How does a small antibody domain grip a surface that is greasy in the middle and charged around the edge? The target is a RelE/ParE family toxin from a Nitrososphaerota archaeon, and the binder is a nanobody. The target's V4, F10, M11, F14, P31 and I88 offer a nonpolar patch. Around it sit acidic E3, D28 and E32 and basic K5, K19 and R35. A good binder must fill the first and match the second. Everything here, structures and outcomes alike, is computed by a prediction model; no assay has measured any of it.

Target sequence: MNEVKGGLKFMRFFGSLQKSDRFYKEIDSIPETVRDNPQIGDRIQYERIPKCYIAVYGIPNLFRVELSRGWRLVYSLTGKQDQKTIYILEIFDHKDYERRFRY

Starting nanobody: QVQLVESGGGLVQTGGSLRLSCAASGRTSRLAAMGWFRQAPGKEREFVSSIDLYNGKTFYANSVKGRFTISRDNAKNTVYLQMNSLKAEDTAVYYCAASRFSLDFPEVPEGYAYWGQGTQVTVSS

A model of the two together, with the target as the first chain:
Amino acid sequence: MNEVKGGLKFMRFFGSLQKSDRFYKEIDSIPETVRDNPQIGDRIQYERIPKCYIAVYGIPNLFRVELSRGWRLVYSLTGKQDQKTIYILEIFDHKDYERRFRY
Amino acid sequence: QVQLVESGGGLVQTGGSLRLSCAASGRTSRLAAMGWFRQAPGKEREFVSSIDLYNGKTFYANSVKGRFTISRDNAKNTVYLQMNSLKAEDTAVYYCAASRFSLDFPEVPEGYAYWGQGTQVTVSS
Repeated sequence: MNEVKGGLKFMRFFGSLQKSDRFYKEIDSIPETVRDNPQIGDRIQYERIPKCYIAVYGIPNLFRVELSRGWRLVYSLTGKQDQKTIYILEIFDHKDYERRFRY
Repeated sequence: QVQLVESGGGLVQTGGSLRLSCAASGRTSRLAAMGWFRQAPGKEREFVSSIDLYNGKTFYANSVKGRFTISRDNAKNTVYLQMNSLKAEDTAVYYCAASRFSLDFPEVPEGYAYWGQGTQVTVSS
């Protein structure tokens, strides 16, 4: 049984949205989606993972999901094949994402 | 969506007991956590207790440990808060809350996407 957790930055942003907003509803569907299919996001090459994620979270990988309005959500996967933990770390608009993930 | 309906509130004397219920309806099979918050007049909403619906772990605010017990009935999509040894300072509106996430910080209200309308608990001396 897969588990989905949200980091504080993500949860504070999510909590700031109005529940009637279509964007809120889109994000609210993500836990179920990634729980059912943990590899639905695009895997970010290890070399391109910002050092802050490795240093702070100790994550082995990072995945990205594209959302409406040019926003992106990032999560990490840990655990065994049939018992993964999905940790949703942050969500960014297009500009903040490009700044964080300079390529 | 998910709707949460609380029940079981009321007036009780100090030292008494109440059992609150929160029934979830709608798309409830994907809820990962449920919990209780309370708000007294003129105060901010405060965390009371929560339960992770997948692993059964429970969490309690220090002010209620040993007196309150959270439990669940996943077959009926219902969580309960058994409140014993009630004190005047327990007087508040009690809100049920739910999340689609397992919560590292269940005391943070921003982690919960769904909220009930609240049930009044009044503890008279």

Residues are counted sequentially along each chain, not by an antibody scheme. The starting nanobody is the first reference. Its third loop does most of the work, with F101 in the nonpolar patch and charged or polar neighbors around it.

The first variant carries F101I and F105L. In the reference, F101 packs against the target's V4, K5, G6, F10, M11, F14, P31 and I88, while F105 rests on the target's L8. Can smaller, non-aromatic side chains fill these places?

Result: predicted binding is weaker, and the reference stays. The model finds no reliable placement for either new residue, so contacts cannot explain the drop. Losing aromatic surface at 101 is a plausible cause.

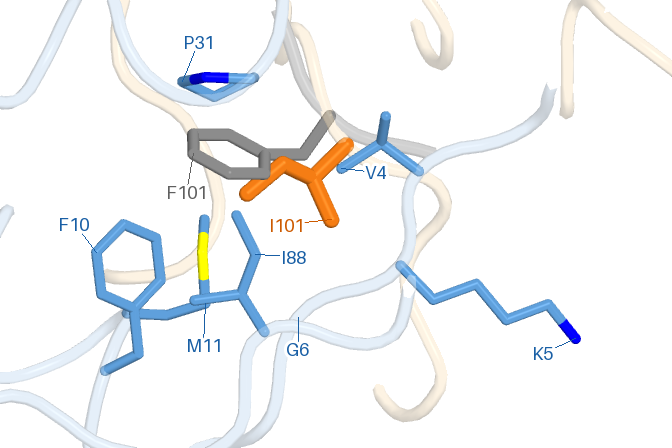
Close-up of F101I, with the old side chain gray, the new one orange, and the target's V4, K5, G6, F10, M11, P31 and I88 blue. In every panel, a dashed line is a polar contact in that particular model; the text goes by what most predictions agree on, which may be fewer bonds.

The next variant pairs F101A with Y114N. F101 fills the same nonpolar patch, and Y114 hydrogen-bonds to the target's D28. What happens when both aromatic rings go?

Result: the modelled interface deteriorates, and the reference stands. Neither new residue is placed with confidence. Alanine is far smaller than phenylalanine, so it probably leaves much of the patch uncovered, though the effect of Y114N cannot be separated.

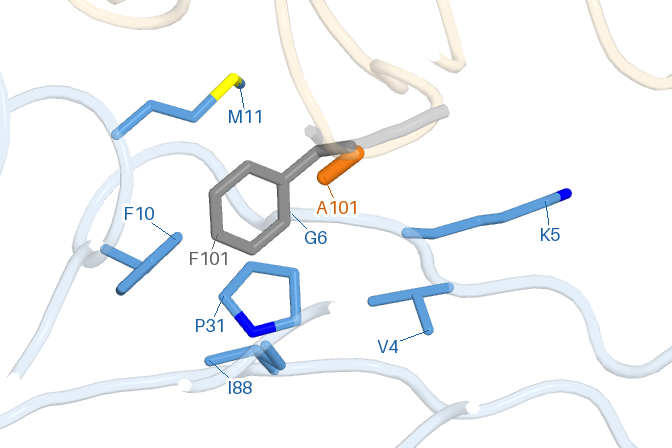
Close-up of F101A beside the target's V4, K5, G6, F10, M11, P31 and I88.

Now consider D52N with A113S. D52, in the second loop, sits near the target's E3, and both are negative. A113 packs on the target's F14, and its backbone hydrogen-bonds to K19. Does it help to remove one charge and add one hydroxyl?

Result: this is expected to be a far stronger binder, and it becomes the reference. N52 only grazes E3, while S113 keeps the backbone bond to K19. Relief of the repulsion at E3 is a likely contributor, but the two changes are not tested apart.

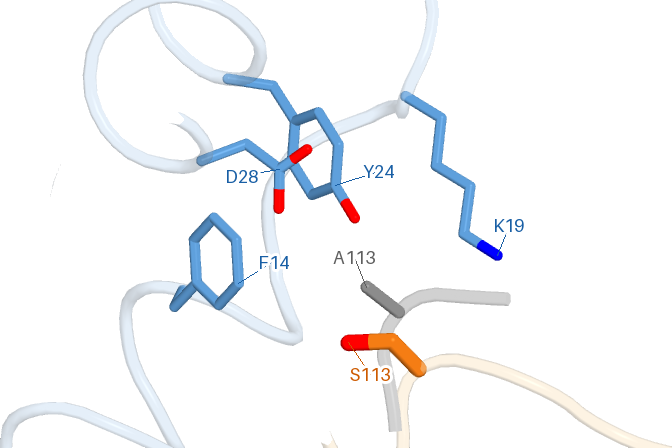
Close-up of A113S with the target's F14, K19, Y24 and D28.

The following variant makes R30S and F105N. R30, in the first loop, forms a salt bridge with the target's E32, and F105 packs on L8. Can the binder afford to give up a charge pair and a greasy contact?

Result: predicted binding is stronger, and this variant is the new reference. S30 hydrogen-bonds to E32, and N105 has only slight contact with L8. Elsewhere, N52 now hydrogen-bonds to E3. R27 still pairs with E32, which may be why R30 is dispensable.

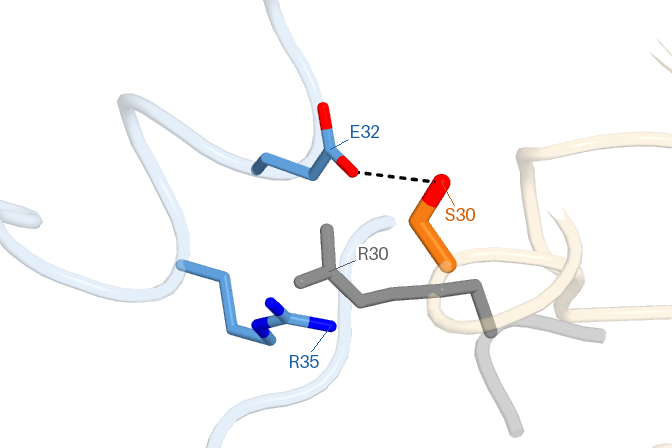
Close-up of R30S near the target's E32 and R35.

Next come S30E and S113Y. S30 hydrogen-bonds to the target's E32, and the backbone of S113 bonds to K19. Would a charge at one site and a large ring at the other add grip?

Result: the modelled interface deteriorates badly, so the reference holds. E30 places a negative charge near E32, and R27 loses its salt bridge there. Y113 packs on F14 and G15 and bonds to the backbone of M11, but the bond to K19 is gone. Repulsion at E32 probably contributes.

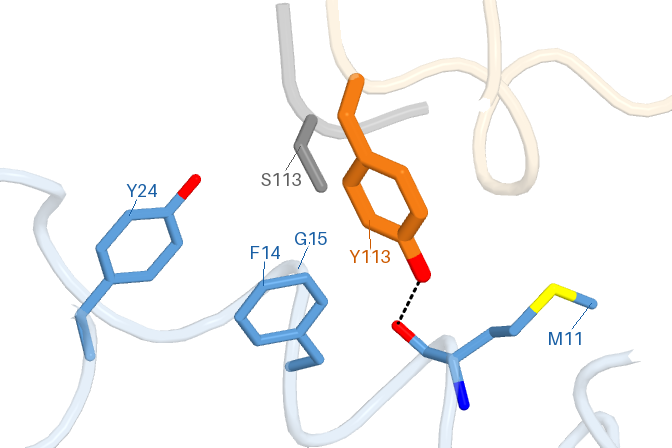
Close-up of S113Y with the target's M11, F14, G15 and Y24.

Here the changes are F101H and Y114R. F101 still occupies the nonpolar patch, and Y114 hydrogen-bonds to the target's D28. Can a more polar ring replace the first, and a positive charge the second?

Result: this is expected to be a much weaker binder, and the reference is unchanged. Neither replacement has a dependable modelled position. Histidine's polarity suits a greasy patch poorly, which may be part of the answer.

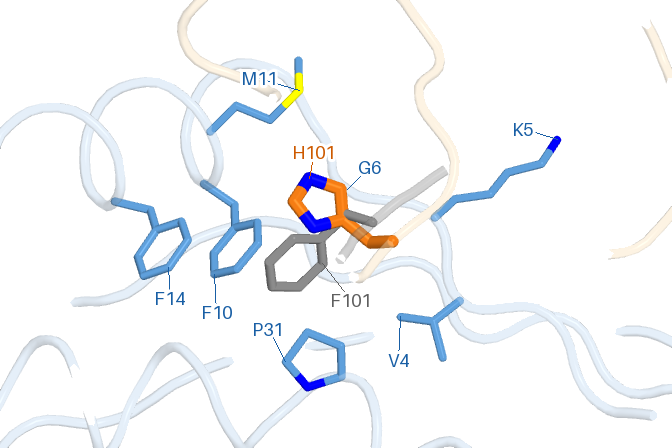
Close-up of F101H with the target's V4, K5, G6, F10, M11, F14 and P31.

What if the ring grows instead? This variant has F101W and S102E. F101 fills the patch, while S102 hydrogen-bonds to the target's E3, packs on E3 and K5, and pairs backbone to backbone with V4 and G6.

Result: predicted binding is far weaker, and the reference remains. Both new residues lack a trustworthy placement. E102 would bring a negative charge toward E3, a likely penalty; whether tryptophan is also too bulky cannot be told from this pair.

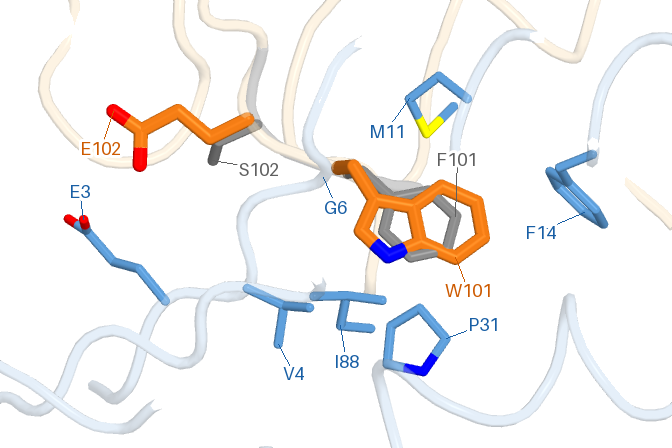
Close-up of F101W and S102E with the target's E3, V4, G6, M11, F14, P31 and I88.

The next pair is V108N and S113D. V108 packs on the target's L8, and the backbone of S113 bonds to K19. Can polar and acidic side chains serve at these two places?

Result: the modelled interface is much poorer, and the reference stays put. N108 has no steady contact with the target, and D113 has only faint contact with M11 and K19. A polar side chain is a poor match for L8, which may explain some of the loss.

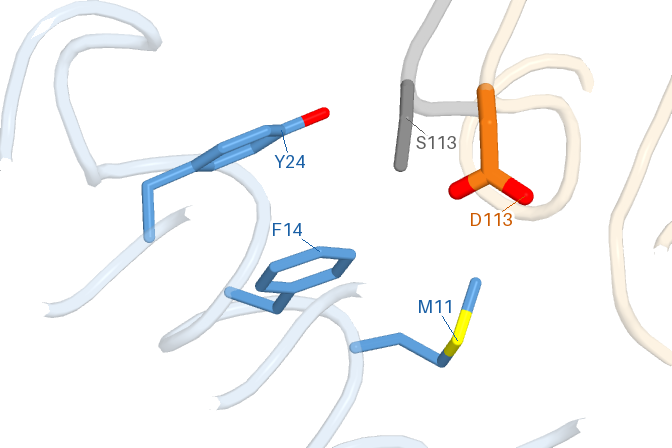
Close-up of S113D near the target's M11, F14 and Y24.

Consider gentler replacements, S30N and V108L. S30 hydrogen-bonds to the target's E32 and packs on it; V108 packs on L8. Does a slightly larger side chain of similar character matter at either position?

Result: predicted binding is essentially unchanged, so the reference is kept. N30 lies loosely near E32 and R35, and L108 has only light contact with L8. Both changes preserve the general polarity of their sites, which fits the flat outcome.

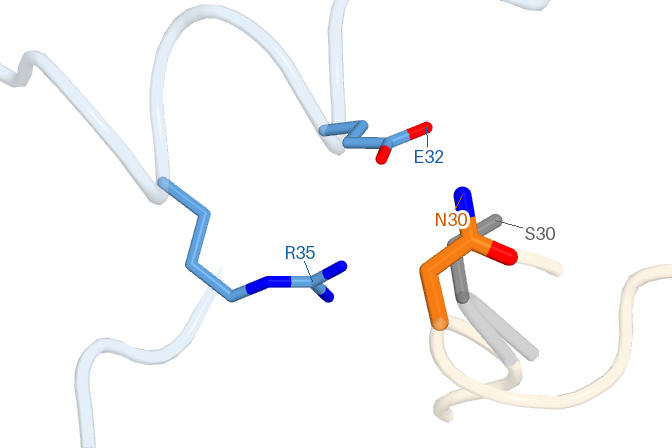
Close-up of S30N with the target's E32 and R35.

Attention moves to R100N and S102P. R100 forms a salt bridge with the target's D28 and packs on D28 and P31. S102 bonds to E3 and pairs its backbone with V4 and G6. How much depends on these neighbors?

Result: this variant is expected to be a far weaker binder, and the reference holds. The model places neither new residue reliably. Asparagine has no charge to offer D28, and proline lacks the backbone hydrogen that many such pairings use, so either could hurt.

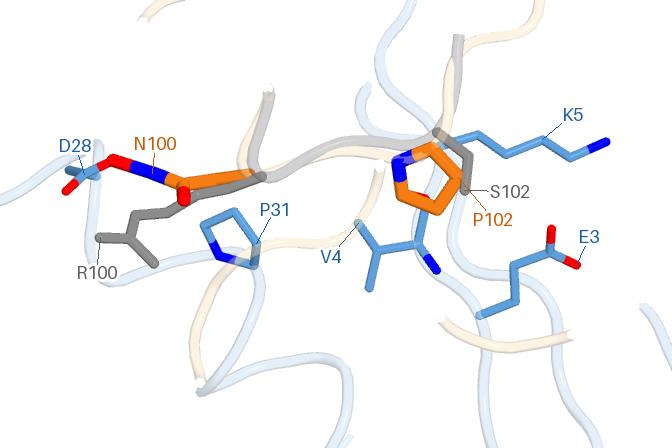
Close-up of S102P and R100N with the target's E3, V4, K5, D28 and P31.

This variant combines D104I with S113Q. D104 forms a salt bridge with the target's K5 and hydrogen-bonds to Y87, while the backbone of S113 bonds to K19. Can position 104 become greasy?

Result: predicted binding drops sharply, and the reference is unchanged. I104 packs on Y87 but no longer engages K5. Q113 keeps the K19 bond and adds packing on F14. The likeliest reason is that a nonpolar side chain cannot answer the charge of K5.

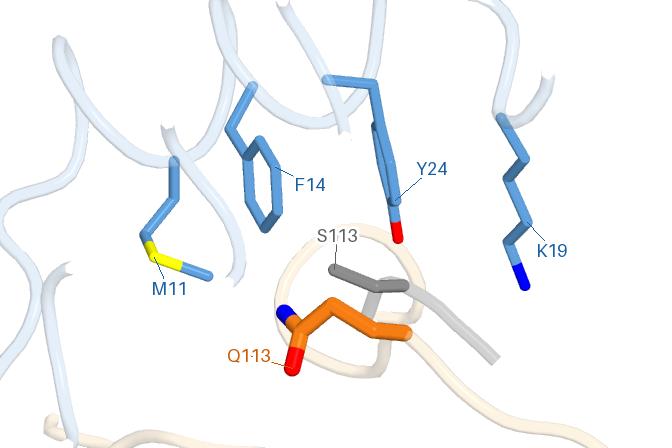
Close-up of S113Q with the target's M11, F14, K19 and Y24.

Now R100S joins S102L. R100 holds the target's D28 by a salt bridge, and S102 bonds to E3 while its backbone pairs with V4 and G6. Can a short polar residue and a greasy one take over?

Result: the modelled interface is weaker, and the reference stays. S100 still hydrogen-bonds to D28, and L102 keeps the backbone pairing and packs on E3, V4 and K5. What disappears is the charge pair at D28 and the side-chain bond to E3, a reasonable explanation for the loss.

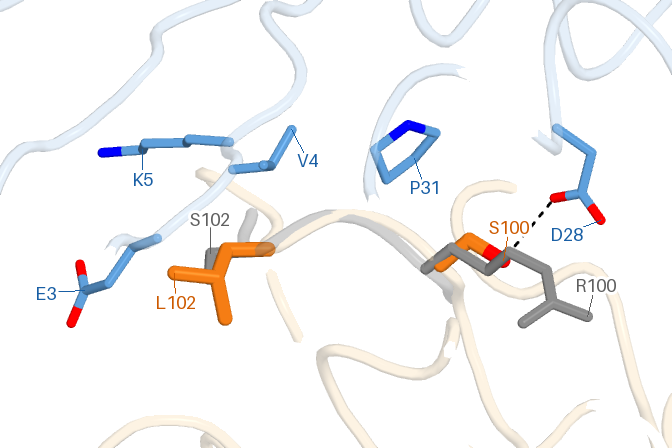
Close-up of S102L and R100S with the target's E3, V4, K5, D28 and P31.

Next are N105G and V108T. N105 lightly touches the target's L8, and V108 packs on it. What if both side chains shrink or turn more polar?

Result: this is expected to be a much weaker binder, and the reference remains. Neither new residue keeps steady contact with the target, and F101 no longer packs on I88. Reduced nonpolar cover over L8 is a plausible cause.

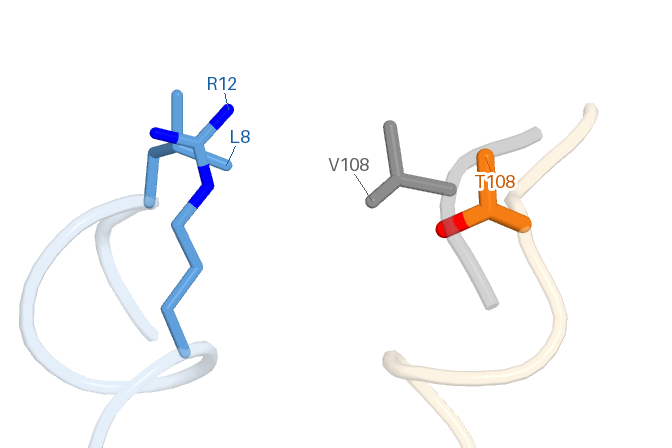
Close-up of V108T near the target's L8 and R12.

S30N returns, this time with G111R. S30 bonds to the target's E32, and G111 comes only slightly near M11. Does a long, positive side chain find a partner here?

Result: predicted binding is weaker, and the reference stands. N30 still packs on E32. R111 skims G6, G7, L8 and M11, none of them acidic, so its charge probably goes unanswered. S30N was neutral overall in its earlier pairing, which casts more suspicion on G111R without proving it.

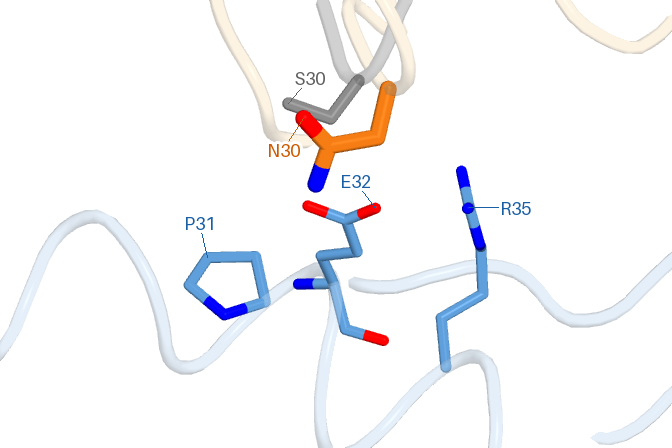
Close-up of S30N with the target's P31, E32 and R35.

Then come F101Y and D104Q. F101 fills the nonpolar patch, and D104 pairs with the target's K5 and bonds to Y87. What do an added hydroxyl and a removed charge do?

Result: predicted binding is stronger, and this variant becomes the reference. Y101 keeps nearly all the packing and hydrogen-bonds to the backbone of I27. Q104 still bonds to K5 and pairs its backbone with G6. Tyrosine seems to suit the patch because it stays aromatic while gaining a polar contact.

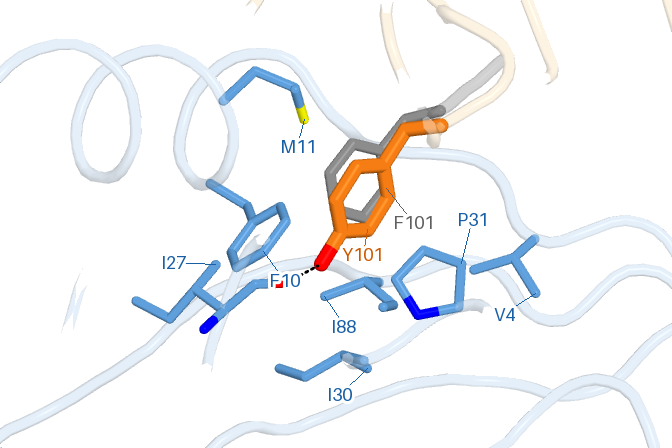
Close-up of F101Y with the target's V4, F10, M11, I27, I30, P31 and I88.

What if that hydroxyl is taken away again? This variant has Y101F and V108L. Y101 packs in the patch and bonds to the backbone of the target's I27; V108 packs on L8.

Result: the modelled interface deteriorates, so the reference is retained. F101 keeps the packing but loses the I27 bond, and L108 only brushes L8 and R12. The lost hydrogen bond is a likely reason, though V108L may share the blame.

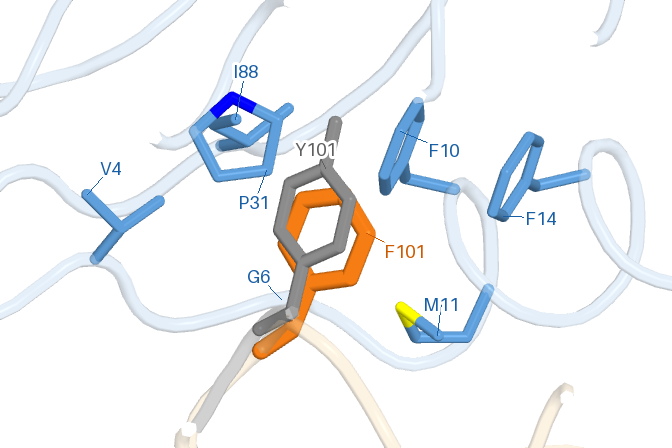
Close-up of Y101F with the target's V4, G6, F10, M11, F14, P31 and I88.

The best design overall is therefore the one with F101Y and D104Q added to D52N, A113S, R30S and F105N. It is predicted to bind far more strongly than the starting nanobody.

Final nanobody: QVQLVESGGGLVQTGGSLRLSCAASGRTSSLAAMGWFRQAPGKEREFVSSINLYNGKTFYANSVKGRFTISRDNAKNTVYLQMNSLKAEDTAVYYCAASRYSLQNPEVPEGYSYWGQGTQVTVSS

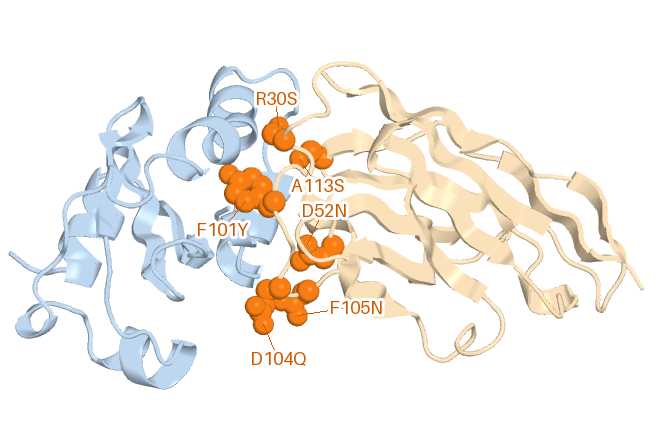
The whole final complex, with the target pale blue, the binder pale orange, and the side chains that differ from the start shown as orange spheres.

What does this target want from a binder? The predictions favor a third loop built around an aromatic residue at 101, with tyrosine ahead of phenylalanine; isoleucine, alanine, histidine and tryptophan all appear in weaker pairs. Beside it, they favor arginine at 100 to meet D28, and serine at 102, near E3. Position 104 should be polar to engage K5, as aspartate or glutamine, rather than greasy. Valine at 108 suits L8 better than asparagine or threonine appear to, while leucine gives mixed results.

Around the edge, modest polar residues do well: serine at 30, asparagine at 52 and 105, serine at 113. Tyrosine at 114, which bonds to D28, is also worth keeping. The main thing to avoid is negative charge facing E3 or E32. Most of these changes are tested in pairs, so each single-position lesson is a lead to test, not a settled rule.